# Point mutations in a minibinder against an AfsR/SARP family transcriptional regulator

Target, an actinomycete AfsR/SARP family regulator (possibly a single domain of it): MPEWSDNEWVLIEQEQYHQLRLYALEAMARRLTAAGRHGEAVAAALSAVRAEPLRESAHRVLIDAHLAAGNRAAAQRQYEQCRRILLDELGLEPSDTLRRLVPHPTTR

Starting minibinder, 68 residues: MIDDIDDEDDEIILKLFEKMDDDTAKAYFKNFKKNNPEILEFLYEVVKKEIEKGNPKLIRILILLKEV

The predicted pose of the binder on its target:
């Protein structure tokens, strides 16, 4: 039987803590957006973006919160921030799912 | 895997807490209370909803939420 203290599990608990916090913040942002509580939705989504700036799903809930608030300029700025971070850090374009959230010319 | 977060976020979160011992779960709740108290309000809503559906295993988690 292992006599593991909480300190021996710290690295595993920190990873689980980050995952749990991300899930909760994103789920909260979706609920608050649907309830029309836009300032709180933006705050929860911003916390998720700060926790993992390379995670598209966090940017997605933030863009959705801005769009639901009628803040199309803020949504566009957030998409551009996500695009810049993904290109700078990973050399990747955002997914089509994320790109479709903001208006853009539909010319080919 | 965690790719199922879109439609079942509530279920994933509750399973993680169900697997924790009481001291670990309370440590998370205390950190949330200090840094993101809105997460505790969210967890209250989710846990109460699931208890009303007939998931009595979650009564333990509700008690721990009230203790912090």
């Amino acid at each position: 039987m292992p006599e593991w203290s909480d300190n021996e599990w710290v690295l595993i608990e920190q990873e689980q803590y980050h995952q749990l916090r991300l899930y909760a913040l994103e789920a909260m942002a979706r609920r608050l957006t649907a309830a029309g509580r836009h300032g709180e939705a933006v705050a929860a989504a911003l916390s998720a973006v700060r926790a993992e700036p390379l995670r598209e799903s966090a940017h997605r809930v933030l863009i959705d919160a801005h769009l639901a608030a009628g803040n199309r300029a803020a949504a566009q700025r957030q998409y551009e921030q996500c695009r810049r971070i993904l290109l700078d850090e990973l050399g990747l374009e955002p997914s089509d799912t994320l790109r479709r959230l903001v208006p853009h010319p539909t010319t080919r | 895997m965690i790719d199922d977060i879109d439609d079942e976020d509530d279920e994933i979160i509750l399973k993680l807490f169900e697997k924790m011992d009481d001291d670990t779960a309370k440590a998370y709740f205390k950190n949330f209370k200090k840094n993101n108290p809105e997460i505790l309000e969210f967890l209250y809503e989710v846990v109460k909803k699931e208890i009303e559906k007939g998931n009595p295993k979650l009564i333990r988690i509700l008690i721990l939420l009230k203790e912090v």

The site is a helical surface of the target running from E13 to R31. Y17, L20, Y23, A24, L25, A27 and M28 form a largely hydrophobic strip, with charged and polar residues around it. The starting binder covers this strip with three helices. Helix 1 lies against target L20, Y23 and A24 and forms salt bridges with R30 and R31. Helix 2 meets target E13, Y17 and L20, and helix 3 covers the stretch from A24 to R31.

All structures and binding effects described here are computed, and none has been measured. Each mutant is made from the current lead, the best design up to that point, and is compared with it.

1. F42W enlarges an aromatic residue in binder helix 3 that rests against target A27, M28 and R31. The mutation is predicted to be neutral. Tryptophan keeps these contacts and also reaches target A24, so the larger ring appears to fit in this background without offering an advantage. The starting design remains the current lead.

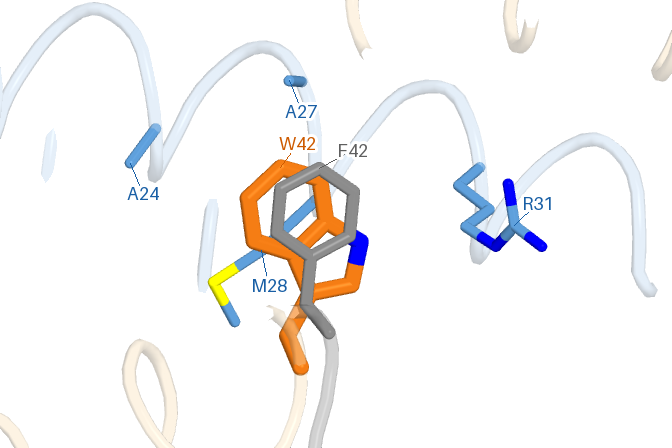
F42W beside target A24, A27, M28 and R31, with the old side chain in gray, the new one in orange and target residues in blue. Here and below, any dashes link polar atoms that lie close in one sampled model; only those that persist from model to model count as bonds in the text.

2. A27R replaces an alanine in binder helix 2 that has no consistent contact with the target. This mutant scores above the starting design. The arginine forms a salt bridge with target E13. Elsewhere, binder D6 gains contact and a salt bridge with target R31, binder I2 reaches target A34, and binder I13 loses touch with target L20. The benefit probably comes from a long, positive side chain reaching an acid that alanine cannot, perhaps helped by the added contacts at the other end of the site. A27R is carried forward.

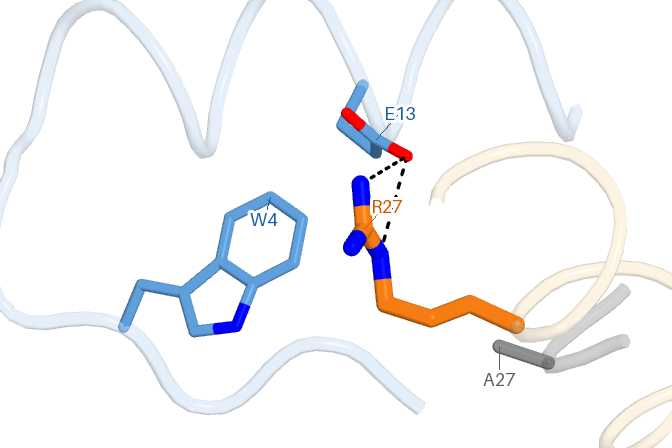
A27R on the binder, shown with target W4 and E13.

3. E38D shortens an acidic side chain in binder helix 3 that touches target M28. The predicted effect is neutral. Aspartate still meets M28, which suggests that this contact does not need the extra methylene of glutamate. The current lead keeps E38.

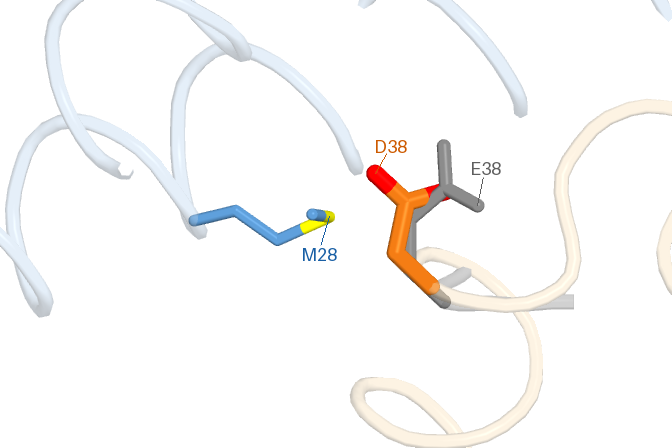
E38D next to target M28.

4. F42H puts a smaller, more polar ring in place of the binder phenylalanine, which in the current lead contacts target A24, A27, M28 and R31. The mutation is predicted to be strongly deleterious. No reliable bound arrangement emerges, so its contacts cannot be described. A plausible reason is that the ring nitrogens of histidine need hydrogen-bond partners, which the alanine and methionine side chains here supply poorly. F42 is retained.

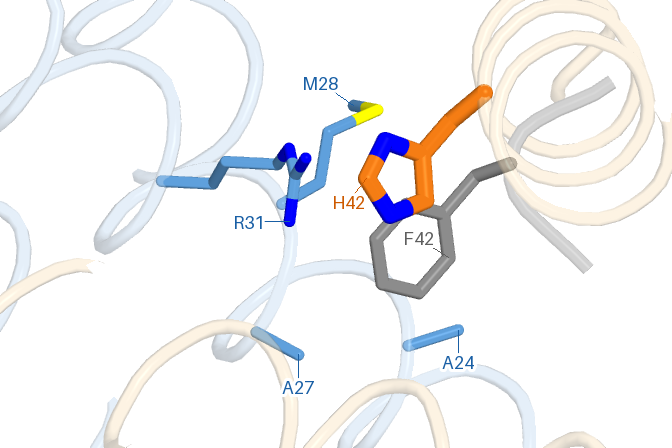
F42H with target A24, A27, M28 and R31.

5. F42L substitutes a branched aliphatic side chain for the same ring, again at the patch formed by target A24, A27, M28 and R31. The mutant scores below the current lead. Leucine holds on to target A27 and R31 but misses A24 and M28. Binder D6 also loses its contact and salt bridge with target R31, and binder I2 parts from target A34. Hydrophobicity alone seems insufficient, as leucine covers less of the patch than the flat phenyl ring. The mutation is dropped.

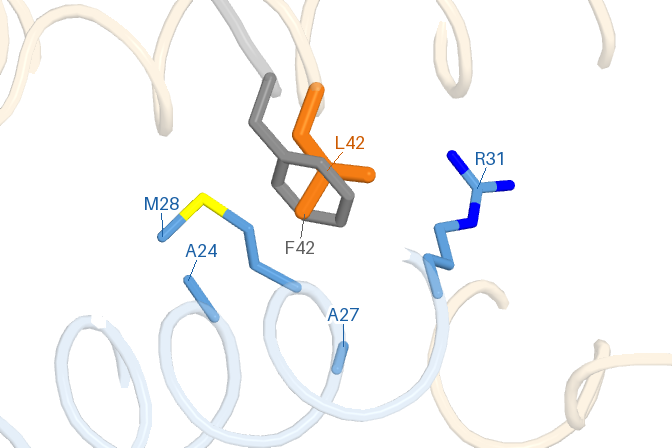
F42L with target A24, A27, M28 and R31.

6. L16M changes a residue in binder helix 1 whose only target partner is L20. The substitution is predicted to be beneficial. Methionine keeps L20 and extends to target Q19 and Y23, although the contact between binder I2 and target A34 is lost. Its longer, unbranched and flexible side chain probably follows the surface better than leucine does, and a thioether is well suited to lying against a tyrosine ring. The current lead now carries A27R and L16M.

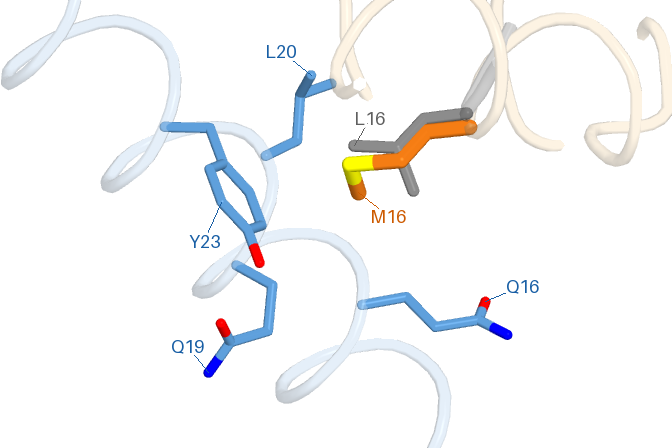
L16M among target Q16, Q19, L20 and Y23.

7. F32W enlarges a ring in binder helix 2 that sits against target Y17, L20 and R21. This mutant scores far below the current lead. Tryptophan keeps those partners and adds a hydrogen bond to Y17, while binder Y28 gains contact with target L20. However, the hydrogen bond from binder Y28 to target Q16 disappears, as do the contact of binder F42 with target A24 and the salt bridge from binder D6 to target R31. Losses spread so widely suggest that the bulkier ring shifts how the binder sits, at a cost the new hydrogen bond does not repay. F32 stays.

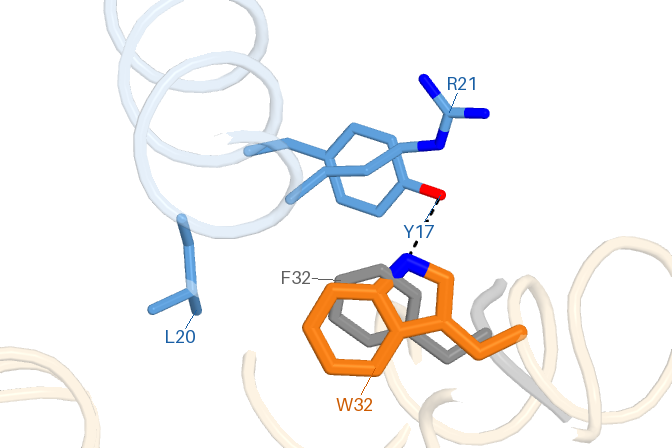
F32W against target Y17, L20 and R21.

8. Y28Q removes a well-connected ring from binder helix 2. The tyrosine lies against target E13, Q16 and Y17, and it hydrogen bonds to Q16 and to the backbone of E13 and Y17. The mutant scores about level with the current lead. Glutamine retains only a contact with Y17, so the contacts do not explain why so little changes. The many interactions of the tyrosine may contribute less than they appear to. The current lead keeps Y28.

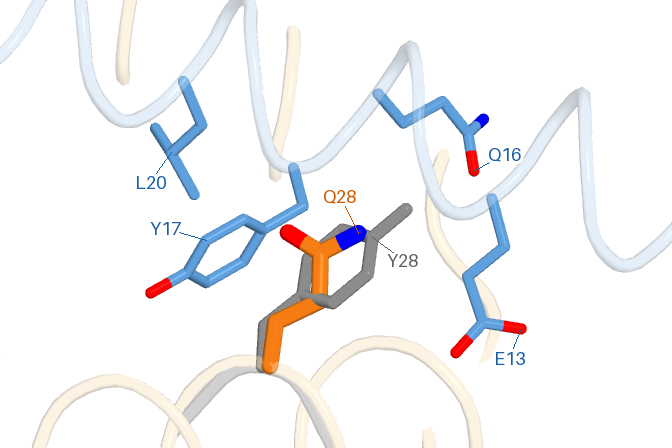
Y28Q with target E13, Q16, Y17 and L20.

9. L43Y introduces a large aromatic residue in binder helix 3, where leucine only grazes target L20 and A24. The mutation is predicted to be deleterious. Tyrosine contacts target A24 and M28, and binder D10, I13 and Y28 gain contacts with target R31, A24 and L20, respectively. At the same time, binder Y28 loses its contact and hydrogen bond with target Q16, and binder D6 loses its salt bridge with target R31. The added bulk may reseat the binder, trading polar interactions for less useful packing. L43 is kept.

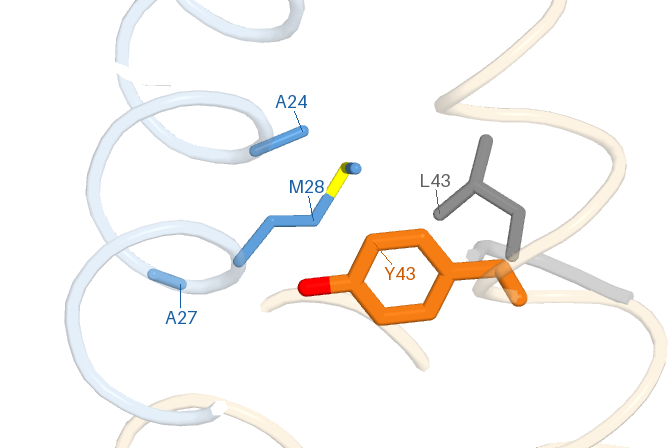
L43Y near target A24, A27 and M28, with the old binder superimposed on the new pose.

10. D10H replaces an aspartate in binder helix 1 that forms a salt bridge with target R31. The resulting design scores below the current lead. Histidine makes no lasting contact with the target, and the salt bridge from nearby binder D6 to R31 is lost too, although binder I39 gains contact with target A24. The likely cause is the removal of negative charge beside the arginine, which a mostly uncharged histidine cannot replace. D10 remains in place.

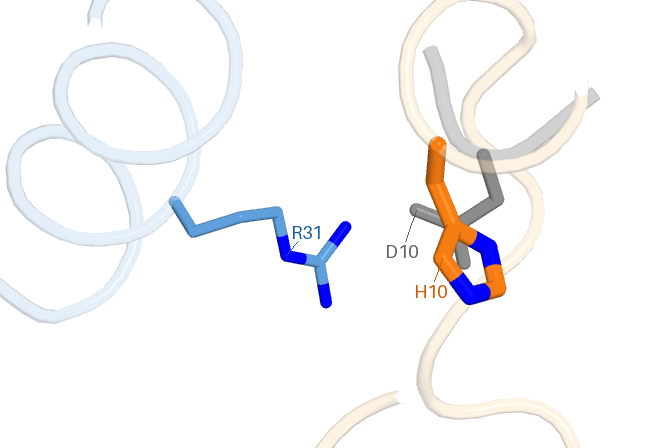
D10H and target R31.

11. F32K places a flexible, positively charged side chain where the binder phenylalanine meets target Y17, L20 and R21. The predicted effect is strongly deleterious, and the mutant cannot be placed on the target with confidence. Lysine probably fails to reproduce the fit of the ring, and it would also bring a positive charge close to target R21. The current lead is unchanged.

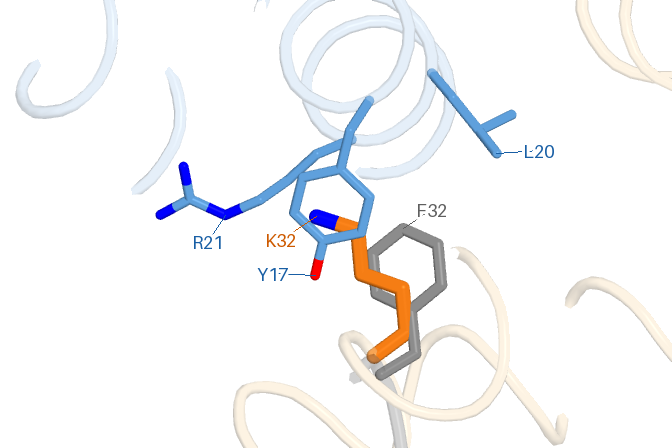
F32K with target Y17, L20 and R21, the mutant being overlaid on the pose of the earlier design.

12. F42W is now made in the background containing A27R and L16M, where the binder phenylalanine contacts target A24, A27, M28 and R31. Here the mutant scores far below the current lead. Tryptophan touches the same residues, while binder Y28 gains contact with target L20 and binder I39 with target A24. These contacts do not account for the drop. Because the same mutation is neutral in the starting design, tolerance of the larger ring appears to depend on the rest of the binder. F42 is retained.

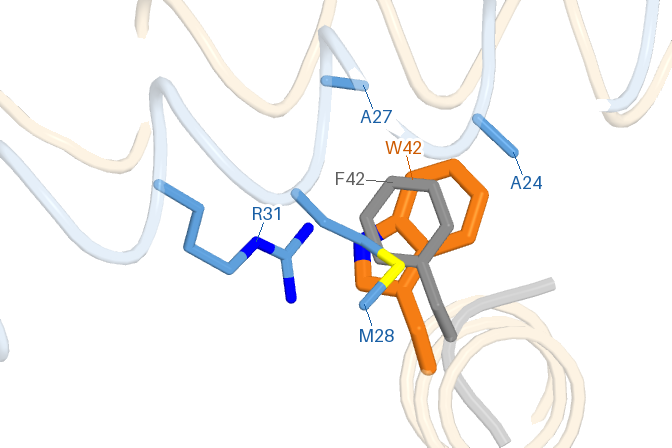
F42W in the A27R/L16M background, with target A24, A27, M28 and R31.

13. N36D converts an amide to a carboxylate in the binder loop between helices 2 and 3, where asparagine only brushes target Y17 and R21. The mutation is predicted to be strongly beneficial. Aspartate forms a salt bridge with R21. Binder I39 also comes into contact with R21, and binder D6 adds a backbone hydrogen bond with target R31. Since the two side chains are nearly the same size, the gain most likely comes from charge pairing, which may also hold R21 where I39 can lie against it. N36D joins A27R and L16M in the current lead.

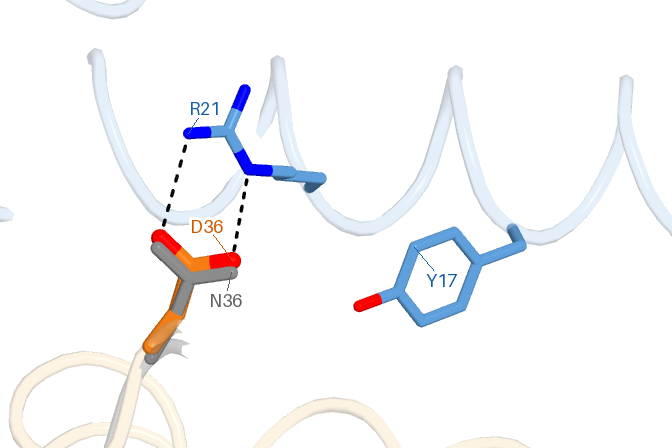
N36D beside target Y17 and R21.

14. F32V puts a small, branched hydrophobic residue in place of the binder ring that spans target Y17, L20 and R21. The mutant falls far below the current lead in score. Valine reaches only Y17. The hydrogen bonds from binder Y28 to the target E13 backbone and from binder N31 to target Y17 are lost, along with the contact between binder I39 and target R21. Valine seems too short to fill the space and support these neighbors. Together with F32W and F32K, this points to a close requirement for the size and shape of phenylalanine, which is kept.

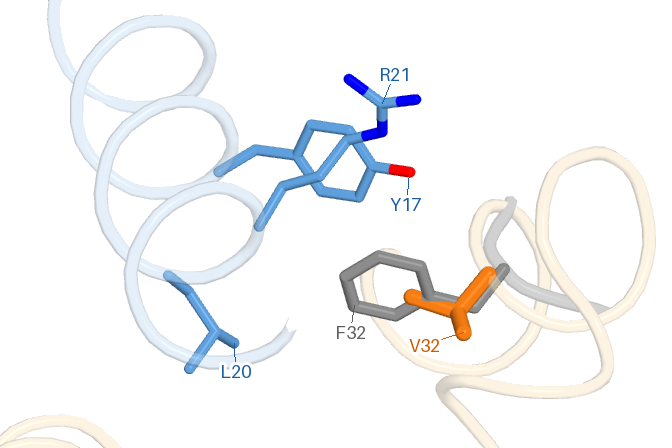
F32V with target Y17, L20 and R21.

15. N31R lengthens and charges a residue in binder helix 2 that touches target Y17 and hydrogen bonds to it. The change is predicted to be neutral. Arginine still lies against Y17 but makes its hydrogen bond to target Q14. It forms no salt bridge, and the exchange of one polar partner for another apparently leaves little net gain. The current lead keeps N31.

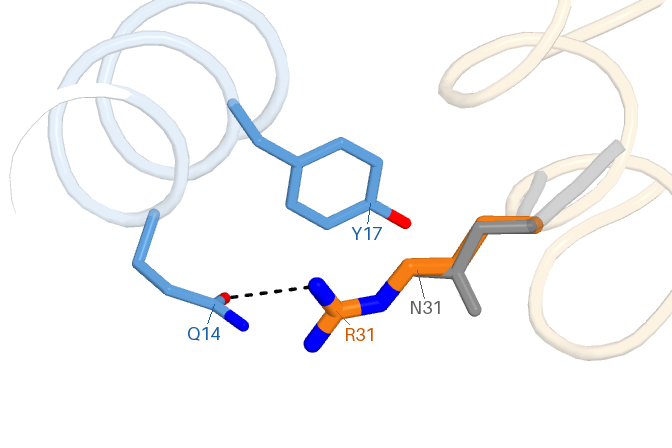
N31R on the binder, near target Q14 and Y17.

16. E38Q removes the charge from the binder glutamate that contacts target M28. The mutant scores about the same as the current lead. Glutamine preserves the contact, as expected if it depends on the carbon chain and not on the carboxylate. With E38D, this suggests that neither exact length nor charge matters much here. E38 stays.

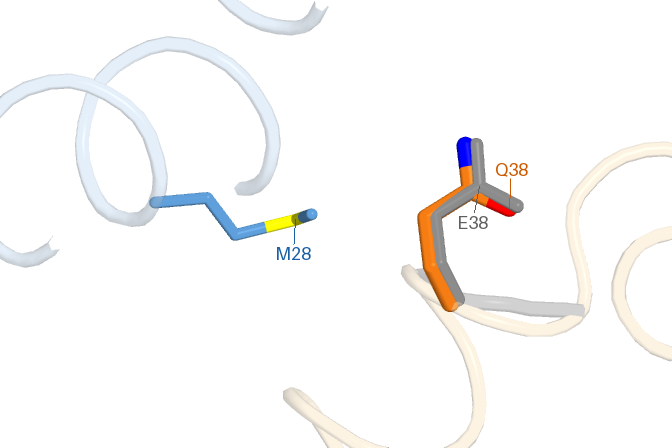
E38Q next to target M28.

The best design overall carries L16M, A27R and N36D. It scores far above the starting design, and its interface is predicted with confidence.

Final sequence: MIDDIDDEDDEIILKMFEKMDDDTAKRYFKNFKKNDPEILEFLYEVVKKEIEKGNPKLIRILILLKEV

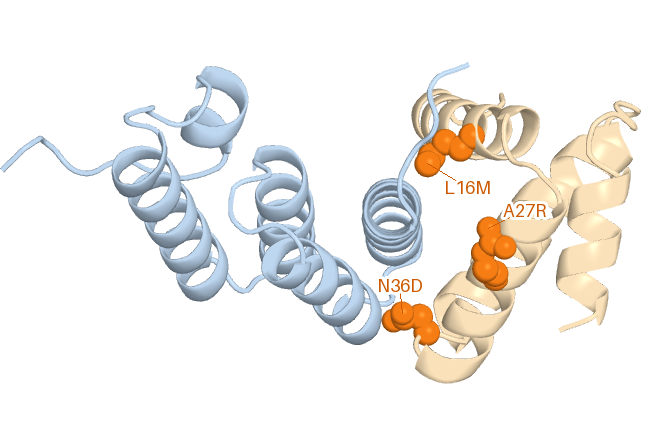
The complete final complex, with the target in pale blue, the binder in pale orange and the side chains that differ from the start as orange spheres.

For this target, the predictions favor a closely fitted hydrophobic center flanked by complementary charges. Phenylalanine is preferred at binder position 32, against target Y17, L20 and R21, and at position 42, over target A24, A27, M28 and R31. Methionine is favored over leucine at position 16, where it spans target Q19, L20 and Y23. Binder I12, I13, F17 and I39 complete the modelled hydrophobic surface but are not tested by mutation.

Around this center, the predictions favor aspartate at binder position 36 for target R21, aspartate at position 10 for target R31, and arginine at position 27 for target E13. Binder D6 and D9 also pair with target R31 and R30, respectively, though neither is varied. Binder positions 28, 31 and 38 tolerate the polar replacements tried, without benefit.

The changes predicted to weaken binding are smaller or more polar residues at binder positions 32 and 42, tryptophan at 32 and, in the improved background, at 42, tyrosine at 43, and loss of the acid at 10. Added bulk often creates new contacts without improving the prediction, whereas the largest gain comes from giving a nearby target arginine an acidic partner with almost no change in size.